Side-chain swaps in a minibinder against a DICT domain-containing protein

The target was a DICT domain-containing protein from Actinomycetota.

Target sequence: MRQASKSLLLEVSRHLERQAMSSTSSAVVLATFQNPRHLTPATVDRYSSLAAQAAFVGALGADMPAEPATGVRGATLEQGDPVLGEWDVAVIGPHFAGALVSRDLGDDGPDHDRRFSYVLTHDRTLAVQVACALMARV

Starting binder sequence: MTKEEAKRLVDRKYVKYYLETGDLEEAKKRMKEVIKLIKEEGLLSKEELLEYAKQYNYNLIVEIVEEVFN

This is the structural model for those sequences.
């Protein structure tokens, strides 16, 4: 299982998000957030921009509002759901598919140094499976 | 079925059909049957469907609603 810092995975997640912006209005974007405090004003602005162009943008997490950013469909993950501990991003478009699935390792370091185990894939079949799993929770 | 449940049906079917086909035109064809059902069963009005679709930028659904409801 590969591991990476939060800062590296932020770059990976933003790369996937940029692919959705490039895909015209036909991309589906689904992301999980460990809790709503990760929806900083910068993240809200990015996801509102995604929602203005994508076919669907969903954000899942603990205590997630119904519309956490303009045009974004929020969904609350239940206690005990294994996805609750994950930071996932799935982007599916006609010419691009990708998914990041990661889990916080729970270390006690500074936020930017926190480590996550992760999988990154551009296999459409696998990325669609991730998206389907997240959508079932919406 | 409540109005909120009908809206979630729209979300889930739309994304499901897109993910299964990878094609917005095919997703549109399948969604047309869902929107016809909503109209026939009176689950949501034309105005409620348009308002919801515009709220979340479901431009494809707006097109379908306008076709189905004339």
């Amino acid at each position: 299982m590969r591991q990476a810092s939060k800062s590296l995975l932020l770059e990976v997640s933003r790369h996937l998000e940029r692919q959705a912006m490039s895909s015209t209005s036909s991309a589906v974007v689904l992301a999980t957030f460990q809790n709503p405090r990760h929806l900083t004003p910068a993240t809200v602005d990015r996801y509102s921009s995604l929602a203005a162009q994508a076919a669907f943008v969903g954000a899942l997490g603990a205590d997630m509002p119904a519309e956490p950013a303009t045009g974004v469909r929020g969904a609350t993950l239940e206690q005990g759901d294994p996805v609750l501990g994950e930071w996932d991003v799935a982007v599916i478009g006609p010419h691009f598919a990708g998914a990041l699935v990661s889990r916080d390792l729970g270390d006690d370091g500074p936020d930017h140094d926190r480590r996550f185990s992760y999988v990154l894939t551009h296999d459409r079949t696998l990325a669609v499976q991730v998206a389907c799993a997240l959508m079932a929770r919406v | 079925m409540t109005k909120e449940e009908a809206k979630r049906l729209v979300d889930r079917k739309y994304v499901k059909y897109y993910l299964e086909t990878g094609d917005l035109e095919e997703a549109k064809k399948r969604m047309k049957e869902v929107i016809k059902l909503i109209k026939e069963e009176g689950l949501l009005s034309k105005e409620e469907l348009l308002e919801y679709a515009k709220q979340y930028n479901y431009n494809l659904i707006v097109e379908i609603v306008e076709e189905v409801f004339n």

All structures and binding outcomes here were computed, and none was measured in an experiment.

1. The first mutant was R8L/Q55E. Binder R8, in helix 1, sat near the like-charged target R73, while Q55 in helix 3 hydrogen-bonded to target E67. The pair ranked lower than the starting design, which remained the parent. No reliable pose emerged, but a glutamate facing E67 could have replaced a hydrogen bond with repulsion.

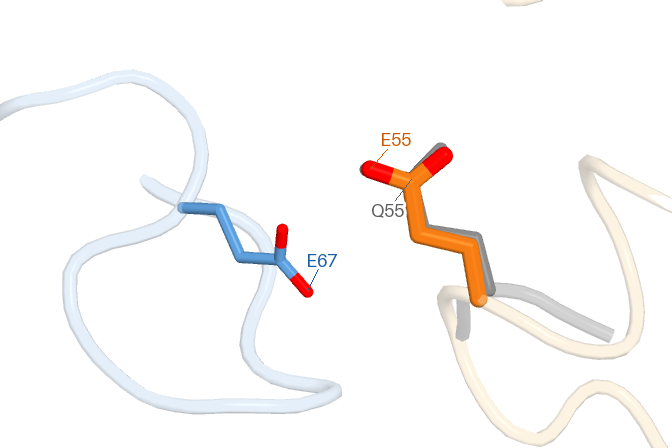
Q55E beside target E67, with the old side chain gray, the new one orange and the target's residues blue. Only one of the repeated predictions is pictured each time, with dashes for its possible hydrogen bonds; the text goes by what most predictions agree on, which may be fewer bonds.

2. R12Q/L24I changed a helix 1 arginine that grazed target M135, A136 and V138, and a helix 2 leucine resting on target S26. It was predicted to be deleterious and was dropped. The binder could not be placed with confidence, so contacts could not explain the loss.

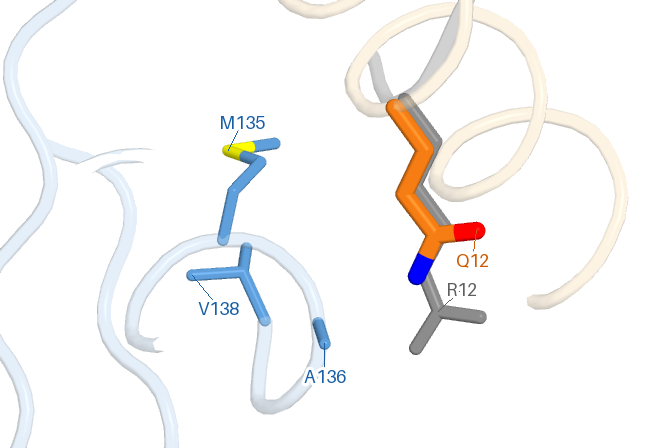
R12Q near target M135, A136 and V138.

3. Y52D/Y56K put charges in place of two helix 3 tyrosines. Y52 just reached target R73, and Y56 lay against target E67, G71, V72 and R73. This mutant ranked far below the parent. Its pose was uncertain, though losing the broad aromatic surface over that patch was a plausible cause.

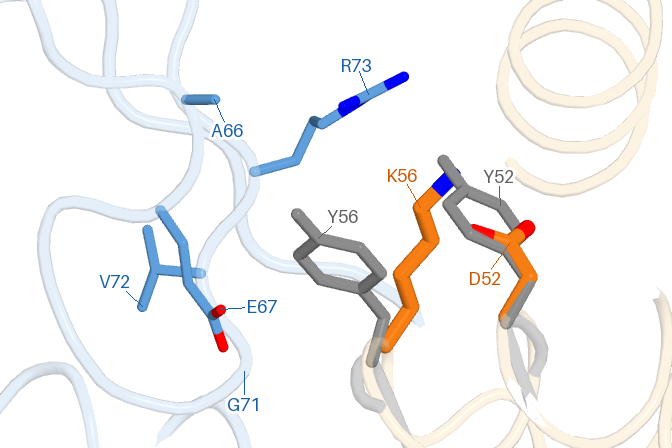
Y52D/Y56K laid onto the parent's pose, with target A66, E67, G71, V72 and R73.

4. In D11T/Y52F, the outgoing helix 1 aspartate had touched target F56 and formed a salt bridge with target R73, which Y52 only brushed. The swaps were predicted to be beneficial, and this became the parent. T11 packed against both target residues and hydrogen-bonded to R73, while F52 stayed marginal. Threonine's methyl group may have suited the aromatic neighbor better than a carboxylate, but neither swap was tested alone.

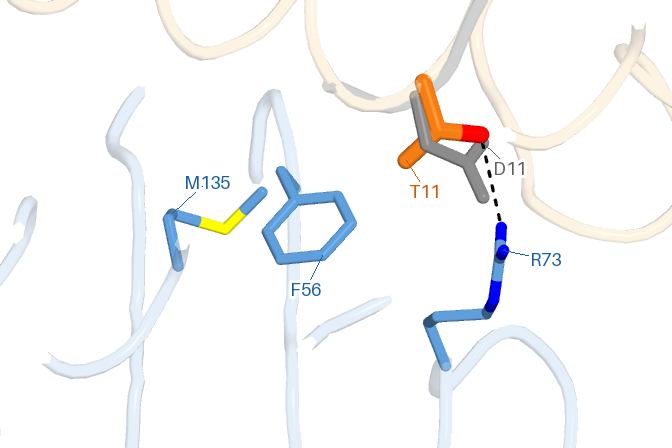
D11T among target F56, R73 and M135.

5. K16N/T21S altered two helix 1 residues with no persistent target contact. It ranked higher and was carried forward. N16 grazed target M135 and S21 stayed clear; elsewhere, binder Y18 gained packing against target S26, and binder T11 lost its hydrogen bond to target R73. These small shifts did not clearly explain the gain.

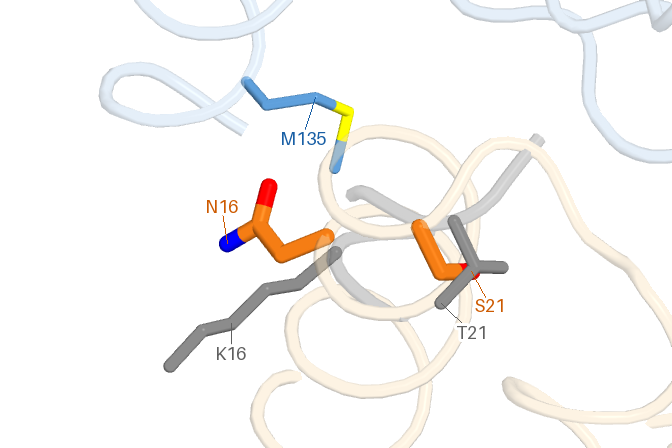
K16N/T21S with target M135.

6. Next came Y56F/L60A/F69Y. Binder Y56 covered target E67, G71, V72 and R73 and, in this parent, hydrogen-bonded to the target A66 backbone. Loop residue L60 and helix 4 residue F69 had no regular target partner. Ranking higher, the mutant took over as parent. Binder F56 kept the packing without the hydrogen bond, A60 and Y69 remained off the interface, and binder Y14 lost a hydrogen bond to the target A55 backbone. The hydroxyl at 56 therefore seemed dispensable, although any of the swaps could have supplied the gain.

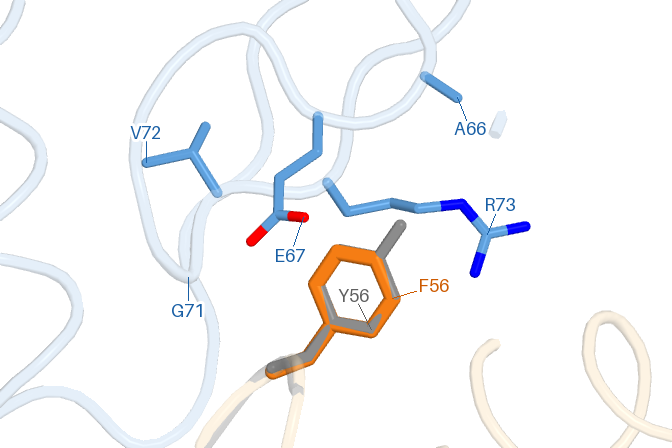
Y56F against target A66, E67, G71, V72 and R73.

7. Of the residues replaced in E41K/A53L/Y58I, only loop residue Y58 had a lasting contact, with target F56; E41 sat in helix 2 and A53 in helix 3. The combination was predicted to be beneficial and was kept. I58 still met target F56, while K41 and L53 stayed off the target. Binder F52 settled against target R73, and binder F56 lost target G71. A ring was apparently unnecessary at 58, but the source of the improvement was unresolved.

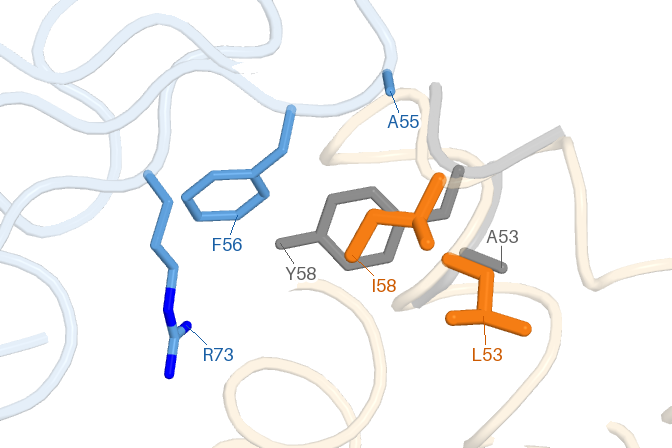
A53L/Y58I with target A55, F56 and R73.

8. N16D/L19M changed helix 1, where N16 skimmed target C132 and M135, and L19 nestled against target V28, I92, A131 and C132. The mutant ranked far lower. D16 held no steady contact, and M19 kept its other partners but lost V28. Branched leucine may have fitted this hydrophobic patch better, or an acid beside it may have been costly.

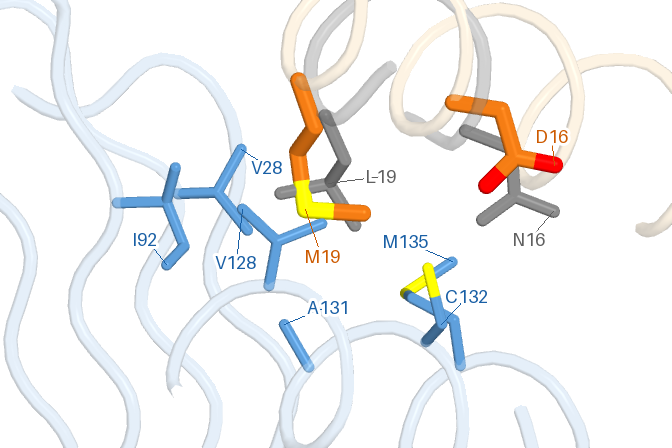
N16D/L19M with target V28, I92, V128, A131, C132 and M135.

9. Y18D was a single swap of a helix 1 tyrosine that hydrogen-bonded to the target S26 backbone and leaned on target V28 and A55. It was predicted to be strongly deleterious, and no dependable pose was found. Aspartate was probably too short to reach the same backbone and too polar to replace the ring's packing.

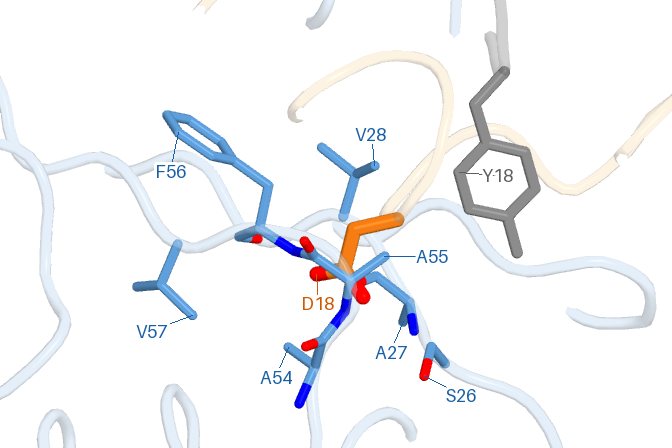
Y18D laid onto the parent's pose, with target residues including S26, V28 and A55.

10. Y18M/F56M replaced that same tyrosine and the binder phenylalanine lying over target E67, V72 and R73. The result ranked well below the parent. M18 touched target S26, V28 and A55 without a hydrogen bond, and M56 touched only target F56 and R73. Binder Y14 and N57 picked up target A55 and G71, respectively, but binder R8, F52 and Q55 lost their respective interactions with target V138, R73 and E67. Hydrophobicity alone seemed insufficient at one or both sites.

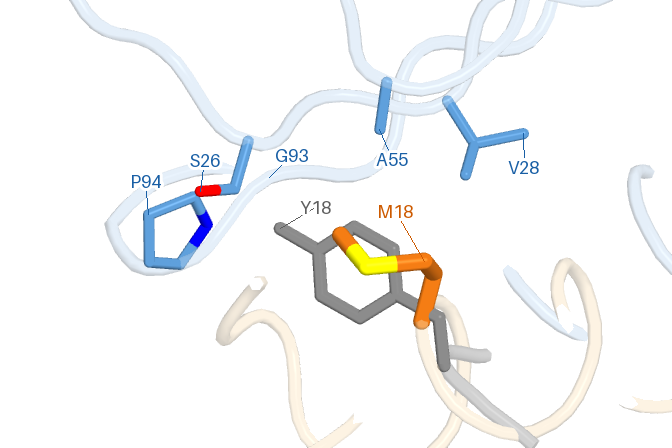
Y18M beside target S26, V28, A55, G93 and P94.

11. V15M/L24V/F56W spanned three helices. V15 in helix 1 fitted against target V28, F56 and M135, L24 now only brushed target S26, and binder F56 covered target E67, V72 and R73. A strongly deleterious effect was predicted, with no trustworthy pose. The larger side chains at 15 or 56 might have crowded the interface.

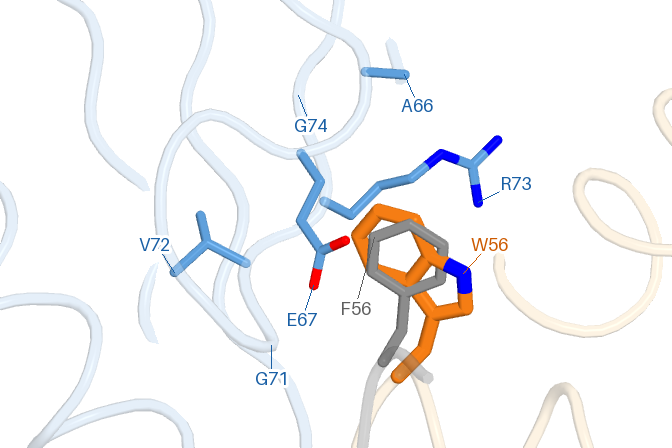
Binder F56W with target A66, E67 and G71 through G74.

12. N16L/L19M/F56W revisited N16 at the edge of target C132 and M135, L19 in the adjoining hydrophobic patch, and binder F56 over target E67, V72 and R73. It ranked far lower, leaving the parent in place. L16 packed against C132, which M19 no longer did. W56 added target A66, while binder F52 lost its packing with R73. Methionine may have fitted poorly, or tryptophan may have disturbed its neighbor; the two effects were not separated.

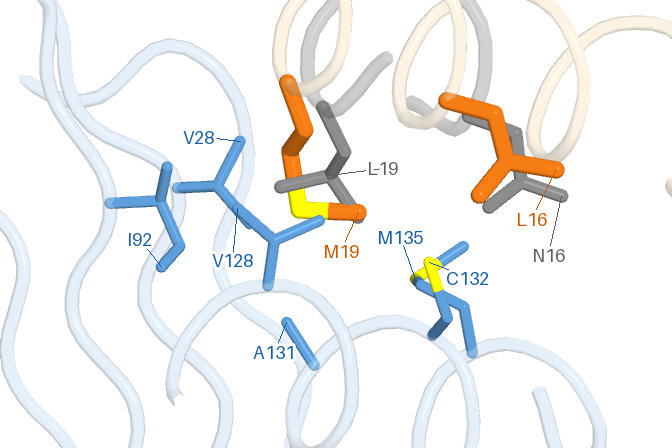
N16L/L19M near target V28, I92, V128, A131, C132 and M135.

13. F56L changed only the binder ring spanning target E67, V72 and R73. This swap was predicted to be deleterious. L56 retained just R73, and binder I58 lost its packing against target F56. The likely reason was that a flat ring could cover a stretch of surface that leucine could not.

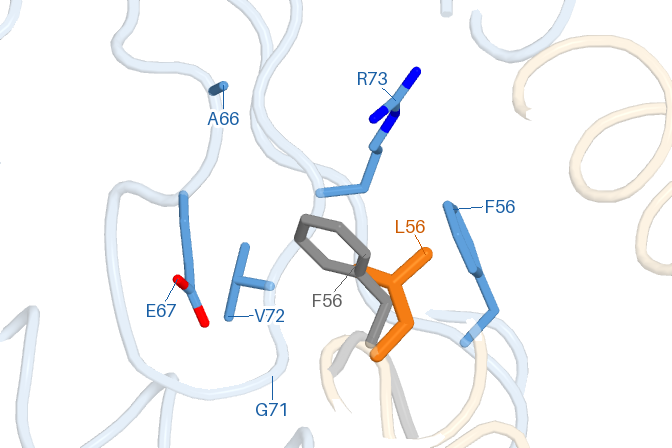
Binder F56L with target F56, A66, E67, G71, V72 and R73.

14. S21T restored the original threonine at a helix 1 site with no consistent target contact. It was predicted to be neutral, so the parent kept serine. T21 also stayed off the target, suggesting that the extra methyl mattered little and that the gain in mutant 5 may have owed more to K16N.

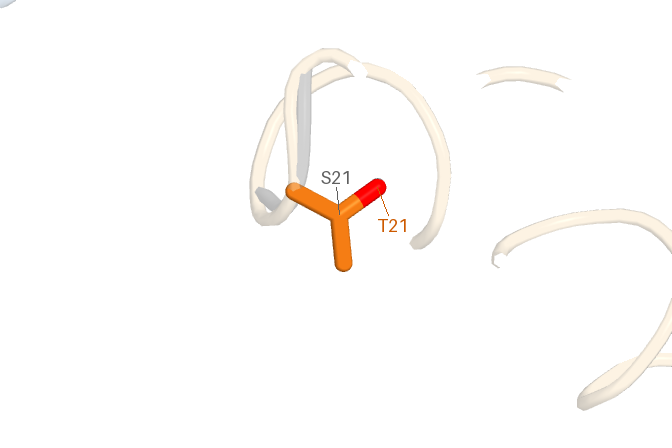
S21T, with no target residue close enough to be drawn.

15. Y14F removed the hydroxyl from a helix 1 tyrosine in glancing contact with target A55. The mutant ranked higher and became the parent. F14 touched A55 just as lightly, so although the gain belonged to this swap, the contacts did not account for it.

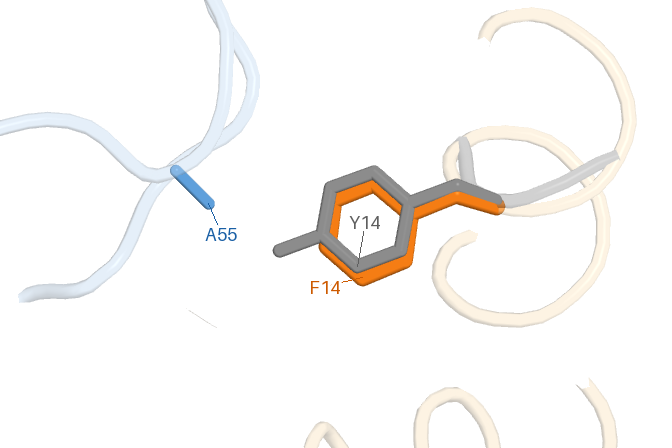
Y14F next to target A55.

16. R8Y/F56Y replaced binder R8, by then resting on target V138, and returned the hydroxyl to the ring over target E67, V72 and R73. The pair was predicted to be strongly deleterious and was not kept. Y8 packed against and hydrogen-bonded to R73, while Y56 kept the ring contacts and regained the bond to the target A66 backbone. However, binder R12 lost a hydrogen bond to the target A136 backbone, and binder F52 lost its packing with R73. Y8 may have competed for R73 while giving up V138, at a cost the new hydrogen bonds did not repay.

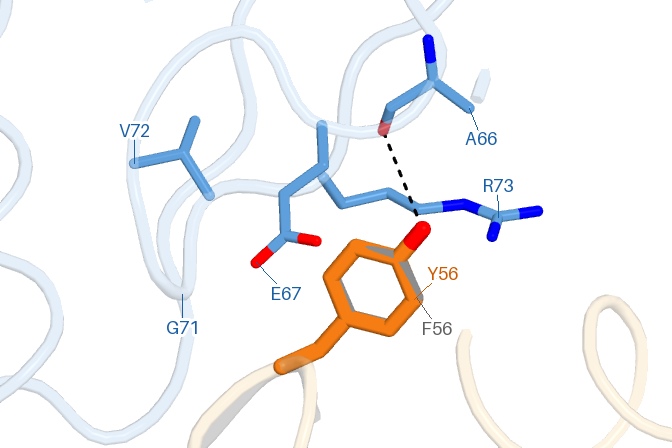
Binder F56Y against target A66, E67, G71, V72 and R73.

The best design was mutant 15, which carried D11T/Y14F/K16N/T21S/E41K/Y52F/A53L/Y56F/Y58I/L60A/F69Y. It ranked far higher than the start and had a confidently predicted interface.

Final binder sequence: MTKEEAKRLVTRKFVNYYLESGDLEEAKKRMKEVIKLIKEKGLLSKEELLEFLKQFNINAIVEIVEEVYN

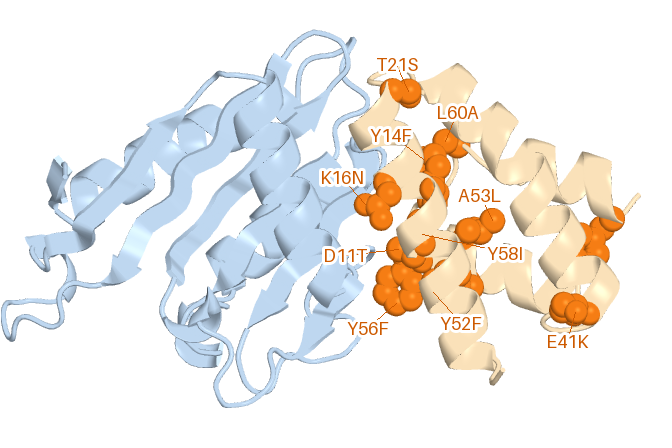
The final complex, with the target pale blue, the binder pale orange and side chains that differ from the start as orange spheres.

The predictions favored a largely hydrophobic binder face. On helix 1, that meant compact T11 and V15 against target F56, with V15 also meeting V28 and M135, and a leucine at 19 against target V28, I92, A131 and C132. Tyrosine at 18 supplied both packing and a hydrogen bond to the target S26 backbone. Binder R8 rested on target V138, and R12 hydrogen-bonded to the backbone of target A136 and V138.

On helix 3 and the following loop, the favored arrangement had phenylalanine at 56 across target E67, V72 and R73, F52 against R73, and hydrophobic I58 on target F56. Binder Q55 and N57 added hydrogen bonds to target E67 and the target A51 backbone, respectively. At the rim, phenylalanine outranked tyrosine at binder position 14.

The clearest predicted liabilities, each tested alone, were aspartate at 18 and leucine at 56. Combined swaps also argued, less directly, against methionine at 15, 18 or 19, an acid at 16, 52 or 55, lysine, methionine or tryptophan at 56, and replacing R8 or R12.